Interviewer: What is the target, and where does the binder sit?

Designer: It is a HIT family protein from a Candidatus Parcubacteria bacterium. A 64-residue minibinder lays two helices across a site made largely of loops, with a hydrophobic patch, a histidine cluster and flanking lysines. All structures and binding outcomes here are computed, not measured.

Interviewer: The target sequence is: MNQNDNNKETHDQDNIEANCLFCKVLRSETPSTKVYEDDETLAFLNIFPHTRGHMLIIPKNHHENIYSTPVETWCRMNITAQKITIAMKNALSADGVNLLMNNESSAGQVIFHTHIHIIPRYNDFTEEKYTYAENETDELAKELKEVL

The starting binder, our current lead, is: SPPMSPEAREELEREMIERAIPLWRKIMAKKLEAGGEITEADVELGRDLIALALELVSVMDPRR

In silico complex, binder last:
């Protein structure tokens, strides 16, 4: 506690961020299709989407879940979520949009970096567990960026 | 809608893991073609991809 606790805490934080998938996405160490980015948040396509266009919104600073997320960061994430939701209506012709967040394992959280799922829904198309074709994510990101 | 049966949920989990593996293999194949080697970080990426795939199960069956 007394000696080098600051160094140990920094080292533990570095290990957490080094091993976190979404932190790796933020550092471009893992393939991702990024759609929107500002100083505090990133929105990118889920590579295992429910529906075509399913996106994840994350803070750039690592926070485990809503309980540890600063209120200002939470507010910034929701501003981004609104932008993304509108883009799904305008670019993807989504008929509706789900916003969903799981906090802790009991609620189904598996990646412990705070994130909001934004999931477009289509009335005449009920495909689940969508699979992107080659290069489809790049084209999709371009379409979304045009309205963002 | 009714909650997903335990059997249906298990099948979905298996399916999502099976989607993650080919993606990981594709990333590894590209790395090897570029002259790289599979590292411990690459093995961890495989686990991360499986975890992300399994999170879709929670999205589809939110009553867990």
């Amino acid at each position: 506690m007394n000696q080098n606790d600051n160094n140990k805490e920094t080292h533990d934080q570095d290990n957490i961020e080094a091993n976190c998938l979404f932190c790796k996405v933020l550092r471009s160490e893992t393939p991702s299709t990024k759609v929107y980015e500002d100083d505090e948040t990133l929105a990118f396509l889920n590579i295992f989407p429910h529906t075509r266009g399913h996106m994840l919104i994350i803070p750039k600073n690592h926070h485990e879940n809503i309980y540890s997320t600063p209120v200002e960061t939470w507010c910034r994430m929701n501003i981004t979520a609104q932008k993304i939701t509108i883009a799904m209506k305008n670019a993807l012709s989504a008929d509706g949009v789900n916003l969903l967040m799981n906090n802790e394992s009991s609620a189904g959280q598996v990646i412990f970096h705070t994130h909001i799922h934004i999931i477009p829904r289509y009335n005449d198309f009920t495909e689940e567990k969508y699979t992107y074709a080659e290069n489809e994510t790049d084209e999709l990101a371009k379409e979304l960026k045009e309205v963002l | 809608s009714p909650p997903m049966s335990p059997e249906a949920r298990e099948e979905l989990e298996r399916e999502m893991i099976e989607r993650a593996i080919p993606l990981w293999r594709k990333i590894m194949a590209k790395k090897l073609e570029a002259g790289g080697e599979i590292t411990e970080a690459d093995v961890e990426l495989g686990r991360d991809l499986i975890a992300l795939a399994l999170e879709l199960v929670s999205v589809m069956d939110p009553r867990r």

The first variant has A to K at position 20 and E to V at position 55. A20, in helix 1, touches target F48; E55, in helix 2, hydrogen-bonds to target H115 and the V110 backbone. How would you characterise the outcome?

Designer: Predicted binding is severely impaired. The binder cannot be placed reliably, so there are no new contacts to read. Crowding target F48 or removing the hydrogen bonds could each be responsible.

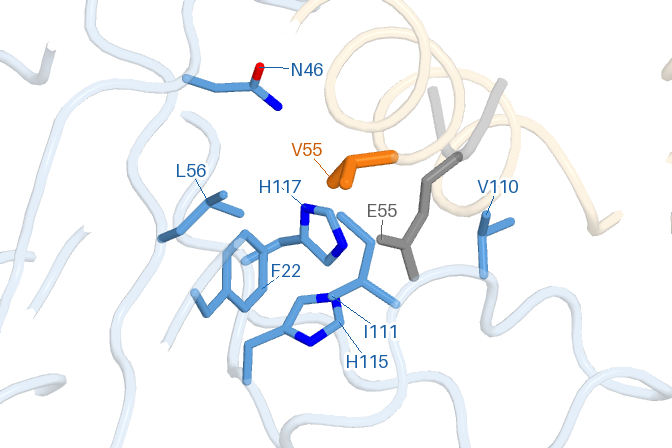
E to V at position 55 near target V110, H115 and H117, with the old side chain gray, the new one orange and target residues blue. The close-ups each come from a single predicted structure, whose polar contacts are dashed; only those that persist from model to model count as bonds in the text.

Interviewer: Binder R19 touches target F48 and hydrogen-bonds to T131 and the K129 backbone; binder S58 bonds to the target's G108 backbone. Do R to W at position 19 and S to L at position 58 compromise binding?

Designer: Yes, in the prediction. W19 lies against target F48, P49 and K129, and L58 against A107 and G108, but neither keeps the hydrogen bonds, and nearby helix 1 packing disappears. The added bulk seems poor compensation.

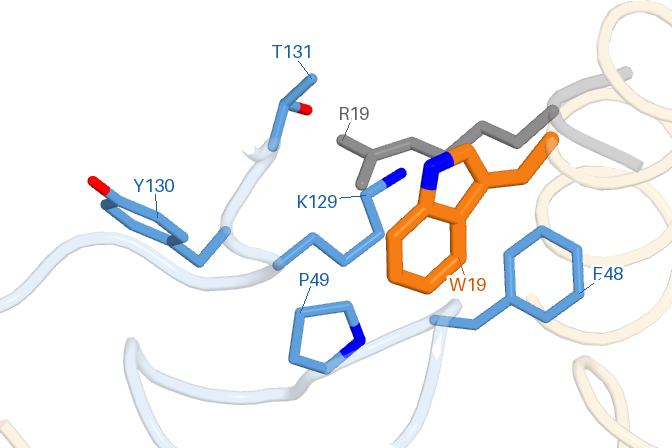
R to W at position 19, with target F48, P49, K129 and T131.

Interviewer: Suppose someone swaps in S to N at position 58, beside target G108, and M to S at position 60, where methionine rests on target H50, E128 and K129. An upgrade?

Designer: No, a predicted downgrade. N58 keeps the backbone bond, while S60 only grazes target H50. Lost methionine packing is the likelier cause, though it is not isolated.

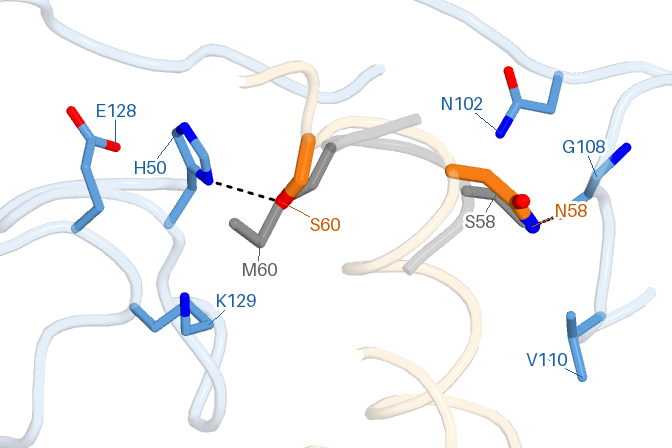
S to N at position 58 and M to S at position 60, with target H50, G108 and K129.

Interviewer: Binder L23 touches target I47 and F48, and binder A53 also meets F48. How would L to K at position 23 with A to Q at position 53 change engagement?

Designer: Modelled engagement weakens. Both still reach target F48, and K23 hydrogen-bonds to T131, but the binder shifts and helix 1 loses other contacts. Long polar side chains probably suit this hydrophobic patch poorly.

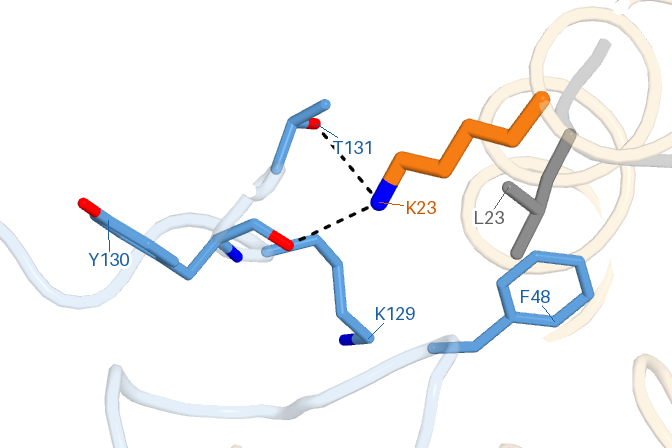
L to K at position 23 near target F48 and T131, with the old binder overlaid on the new pose.

Interviewer: Would R to E at position 19 alone compromise the hold, given arginine's hydrogen bonds to target K129 and T131?

Designer: Unlikely; the predicted hold stays about the same. E19 still touches target F48 and forms a salt bridge with K129, which may offset the lost bonds. The current lead keeps arginine.

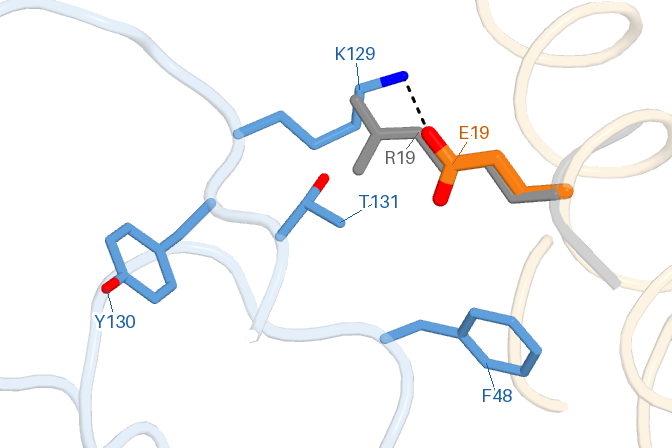
R to E at position 19, with target F48, K129 and T131.

Interviewer: Binder D48 touches target L21 and forms a salt bridge with K24. Briefly, what is the expected effect of D to H at position 48?

Designer: It is expected to diminish binding. H48 meets target N19 and L21, but the salt bridge is gone. A mostly neutral ring is presumably a poorer partner for lysine.

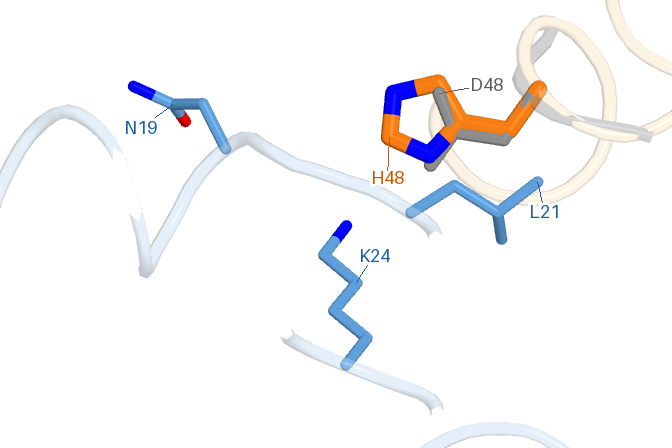
D to H at position 48, with target N19, L21 and K24.

Interviewer: Binder E15 pairs with target K129, and binder E55 bonds to target V110 and H115. Characterise E to Q at position 15 with E to V at position 55.

Designer: Computed binding is greatly impaired, with no dependable placement. Both variants containing V55 fare this way, casting suspicion on the loss of the acid beside the target's histidines, although that replacement is accompanied each time.

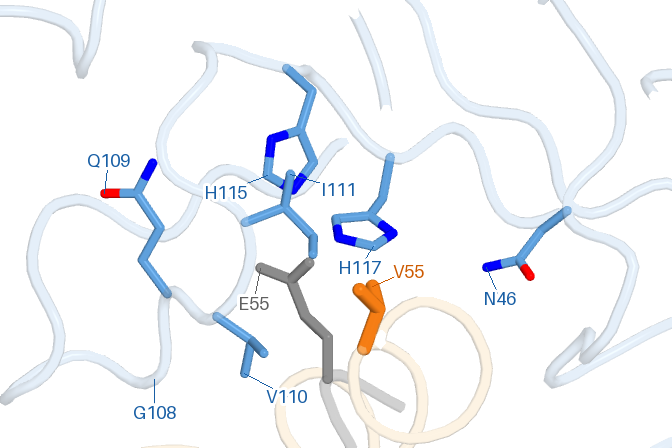
E to V at position 55, with target V110, I111, H115 and H117.

Interviewer: Take E to V at position 15, the partner of target K129, and A to V at position 51, which only brushes target V110 and I111. Does that compromise binding?

Designer: Yes, it is predicted to. V51 now packs against both, but V15 hardly reaches target K129, and binder R19 loses its backbone bond there. Losing the charge pair may outweigh the new packing.

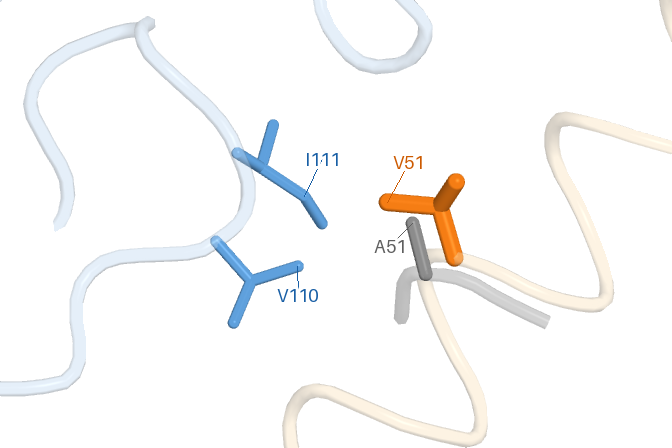
A to V at position 51, with target V110 and I111.

Interviewer: Would E to D at position 15, shortening that same partner of target K129, be an upgrade?

Designer: No, the prediction is more of a wash, and E15 stays. D15 gives up packing but keeps the salt bridge, suggesting that charge matters more than length here.

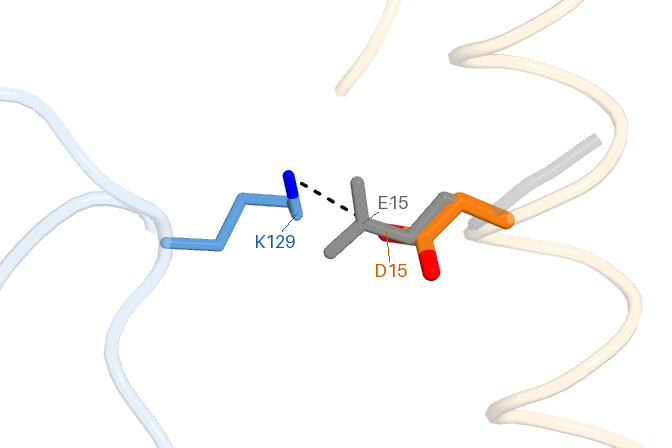
E to D at position 15, with target K129.

Interviewer: Binder L52 sits among target L21, F22, I47 and F48. How would L to E at position 52 change engagement?

Designer: It weakens predicted engagement. E52 loses target F22 and gains I111, keeping the others. Burying a charge among hydrophobic groups probably costs too much.

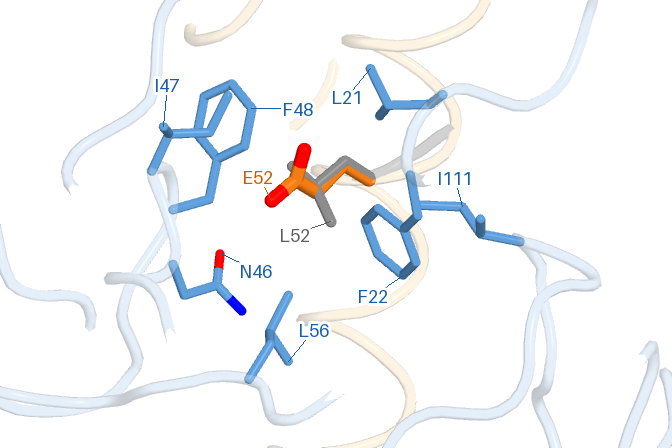
L to E at position 52, with target L21, F22, I47 and F48.

Interviewer: R63, in the binder's terminal loop, has no lasting target contact. Would R to P at position 63 compromise the hold?

Designer: Unlikely; the modelled hold tightens, and this becomes the current lead. P63 rests against target S106 and A107. Proline's ring may both stiffen the tail and supply a compact packing surface.

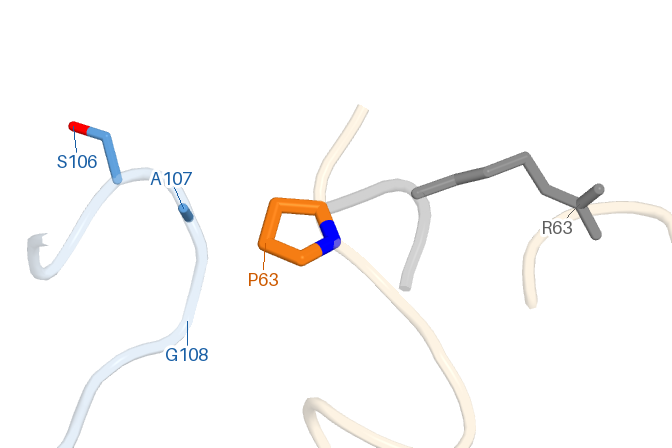
R to P at position 63, with target S106, A107 and G108.

Interviewer: What do you expect from L to N at position 23, where leucine covers target I47 and F48?

Designer: Expected binding falls below the current lead's. N23 keeps target F48 but loses I47, as lysine does. This position seems to need a hydrophobic side chain.

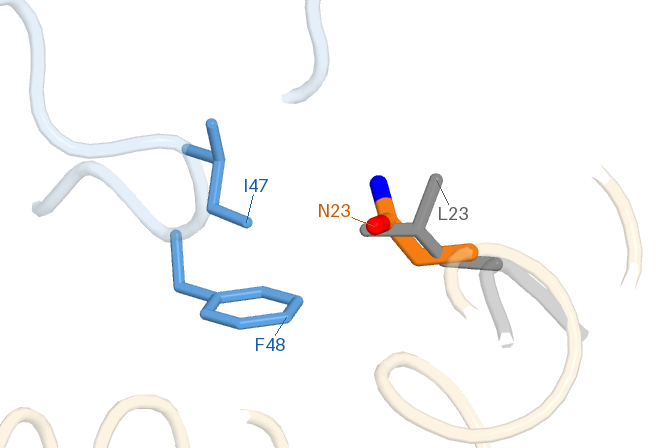
L to N at position 23, with target I47 and F48.

Interviewer: Characterise E to L at position 15 alone, replacing the glutamate paired with target K129.

Designer: Predicted binding is impaired. L15 finds no stable partner, and binder R19 moves its backbone bond from target K129 to Y130. Since aspartate is tolerated, the negative charge appears to be what counts.

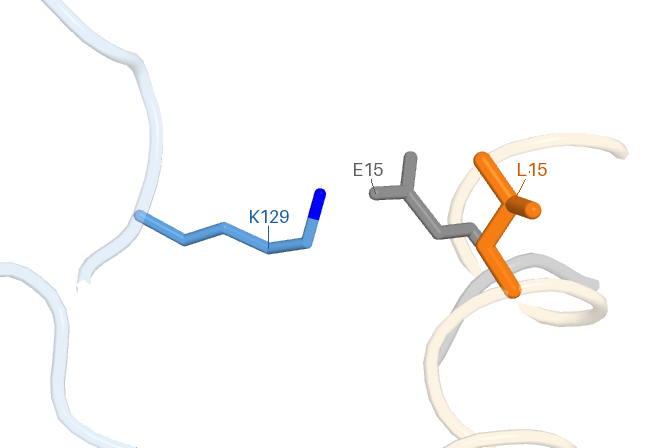
E to L at position 15, with target K129.

Interviewer: Binder D48 pairs with target K24, and binder P63 touches target S106 and A107. Do D to E at position 48 and P to H at position 63 compromise binding?

Designer: Yes, computed binding suffers. E48 touches target L21 but loses the salt bridge despite its charge, and H63 makes no persistent contact. Either loss could explain it.

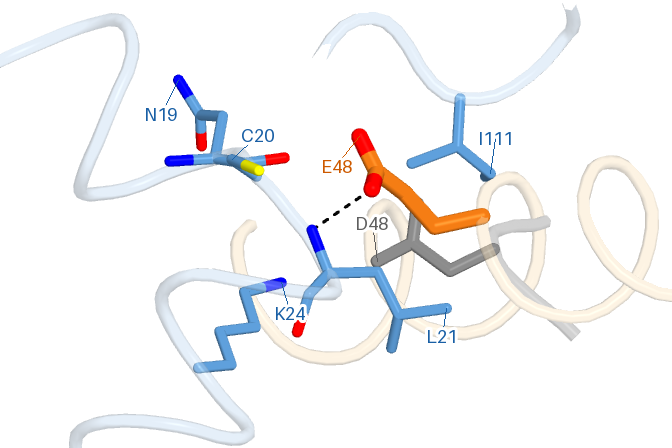
D to E at position 48, with target L21 and K24.

Interviewer: In the current lead, I27 has no consistent contact, and S58 bonds to the target's G108 backbone. Would I to R at position 27 with S to N at position 58 be an upgrade?

Designer: Yes, a predicted upgrade, and both carry forward. R27 hydrogen-bonds to target T30 and leans on P31, while N58 preserves the G108 bond. Arginine's reach may help, but the contributions cannot be separated.

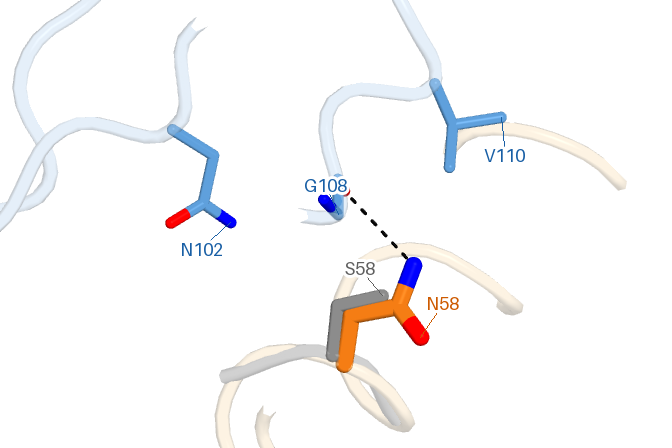
S to N at position 58, with target N102, G108 and V110.

Interviewer: How would E to D at position 10, a helix 1 residue without a regular target partner, change engagement?

Designer: Modelled engagement is essentially unchanged, probably because D10 also stays clear of the target. The current lead keeps E10.

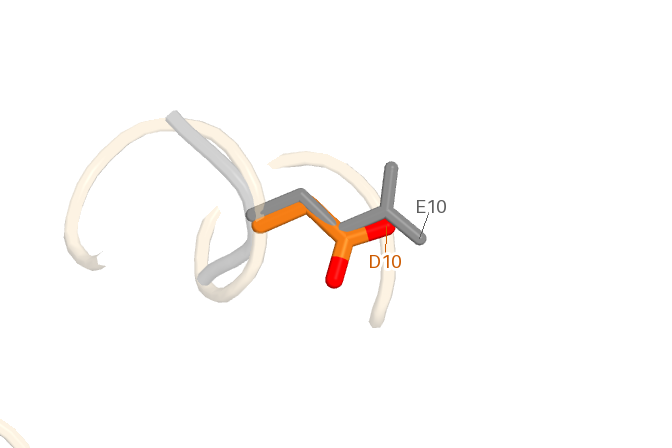
E to D at position 10, with no target residue near enough to draw.

Interviewer: Binder L52 now touches target L21, F22, I47, F48 and I111. Would L to F at position 52 compromise the hold?

Designer: Unlikely; the predicted hold is similar, so leucine stays. F52 keeps those neighbors and adds the target's N46 and L56. The pocket apparently accepts a larger hydrophobic group without rewarding it.

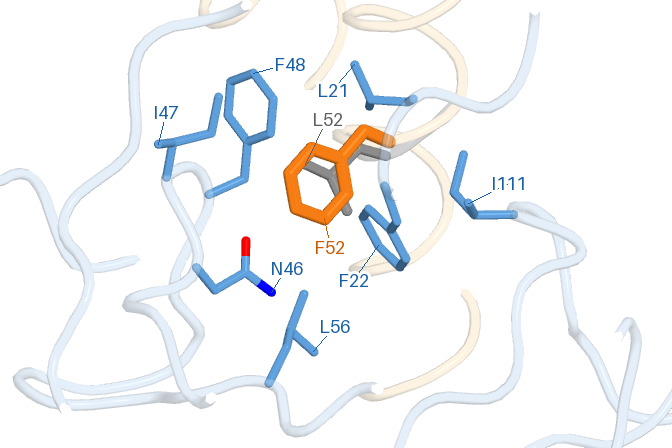
L to F at position 52, with target F22, N46, F48 and L56.

Interviewer: Binder M60 touches target H50, E128 and K129, and binder P63 lies along target S106 to G108. What is expected of M to D at position 60 with P to R at position 63?

Designer: They are expected to diminish binding sharply. Neither new residue holds a contact, and binder E15 loses its salt bridge. Removing both packing groups together probably unsettles this end of the interface.

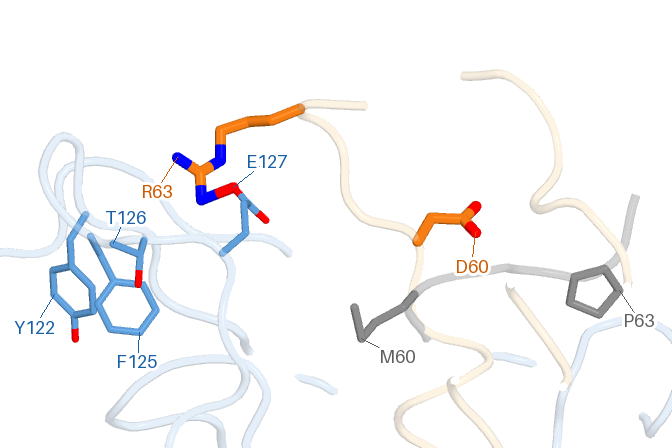
M to D at position 60 and P to R at position 63, with target Y122, F125, T126 and E127 and the old binder overlaid on the new pose.

Interviewer: Binder P22 has no stable contact; binder E55 touches target H117 and bonds to H115 and the V110 backbone. Characterise P to R at position 22 with E to D at position 55.

Designer: Predicted binding improves, and both are kept. D55 hydrogen-bonds to target H115 and H117, binder L49 and L56 meet target F48, and binder L54 meets target V110. The shorter acid may let helix 2 settle closer. R22 gains no contact, but removing proline could steady helix 1, so neither gets sole credit.

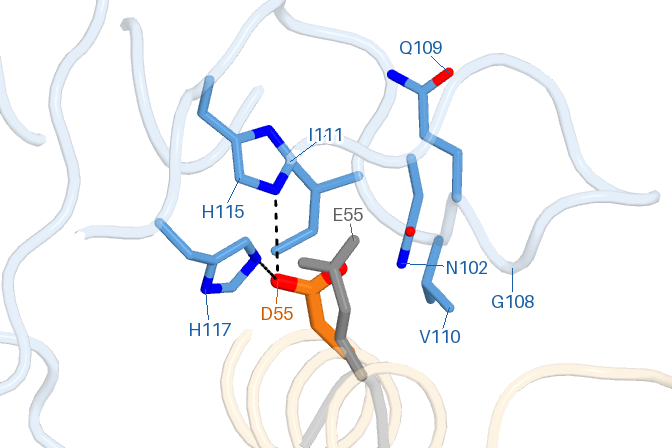
E to D at position 55, with target V110, H115 and H117.

Interviewer: Which design is best overall?

Designer: That one, carrying R22, R27, D55, N58 and P63. Its predicted binding is far better than the starting binder's, with a confidently modelled interface.

Its sequence is: SPPMSPEAREELEREMIERAIRLWRKRMAKKLEAGGEITEADVELGRDLIALALDLVNVMDPPR

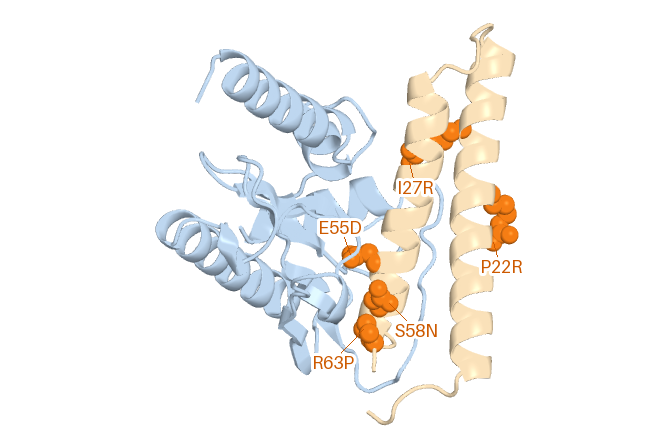
The whole final complex, target pale blue and binder pale orange, with side chains that differ from the start as orange spheres.

Interviewer: So what does this target want from a binder?

Designer: The predictions favor a hydrophobic center against target I47 and F48, with leucine at binder position 23 and leucine or phenylalanine at 52. Around it they favor acids: aspartate at 55 for target H115 and H117, aspartate at 48 for K24, and either acid at 15 for K129.

They also favor proline at 63 against target S106 and A107. Evidence from paired replacements supports methionine at 60 against target H50, a small hydrogen-bonding residue at 58 for G108, and arginines at 22 and 27. They disfavor polar groups in the hydrophobic center, stripping the acids of their charge, and trading polar partnerships for bulk alone.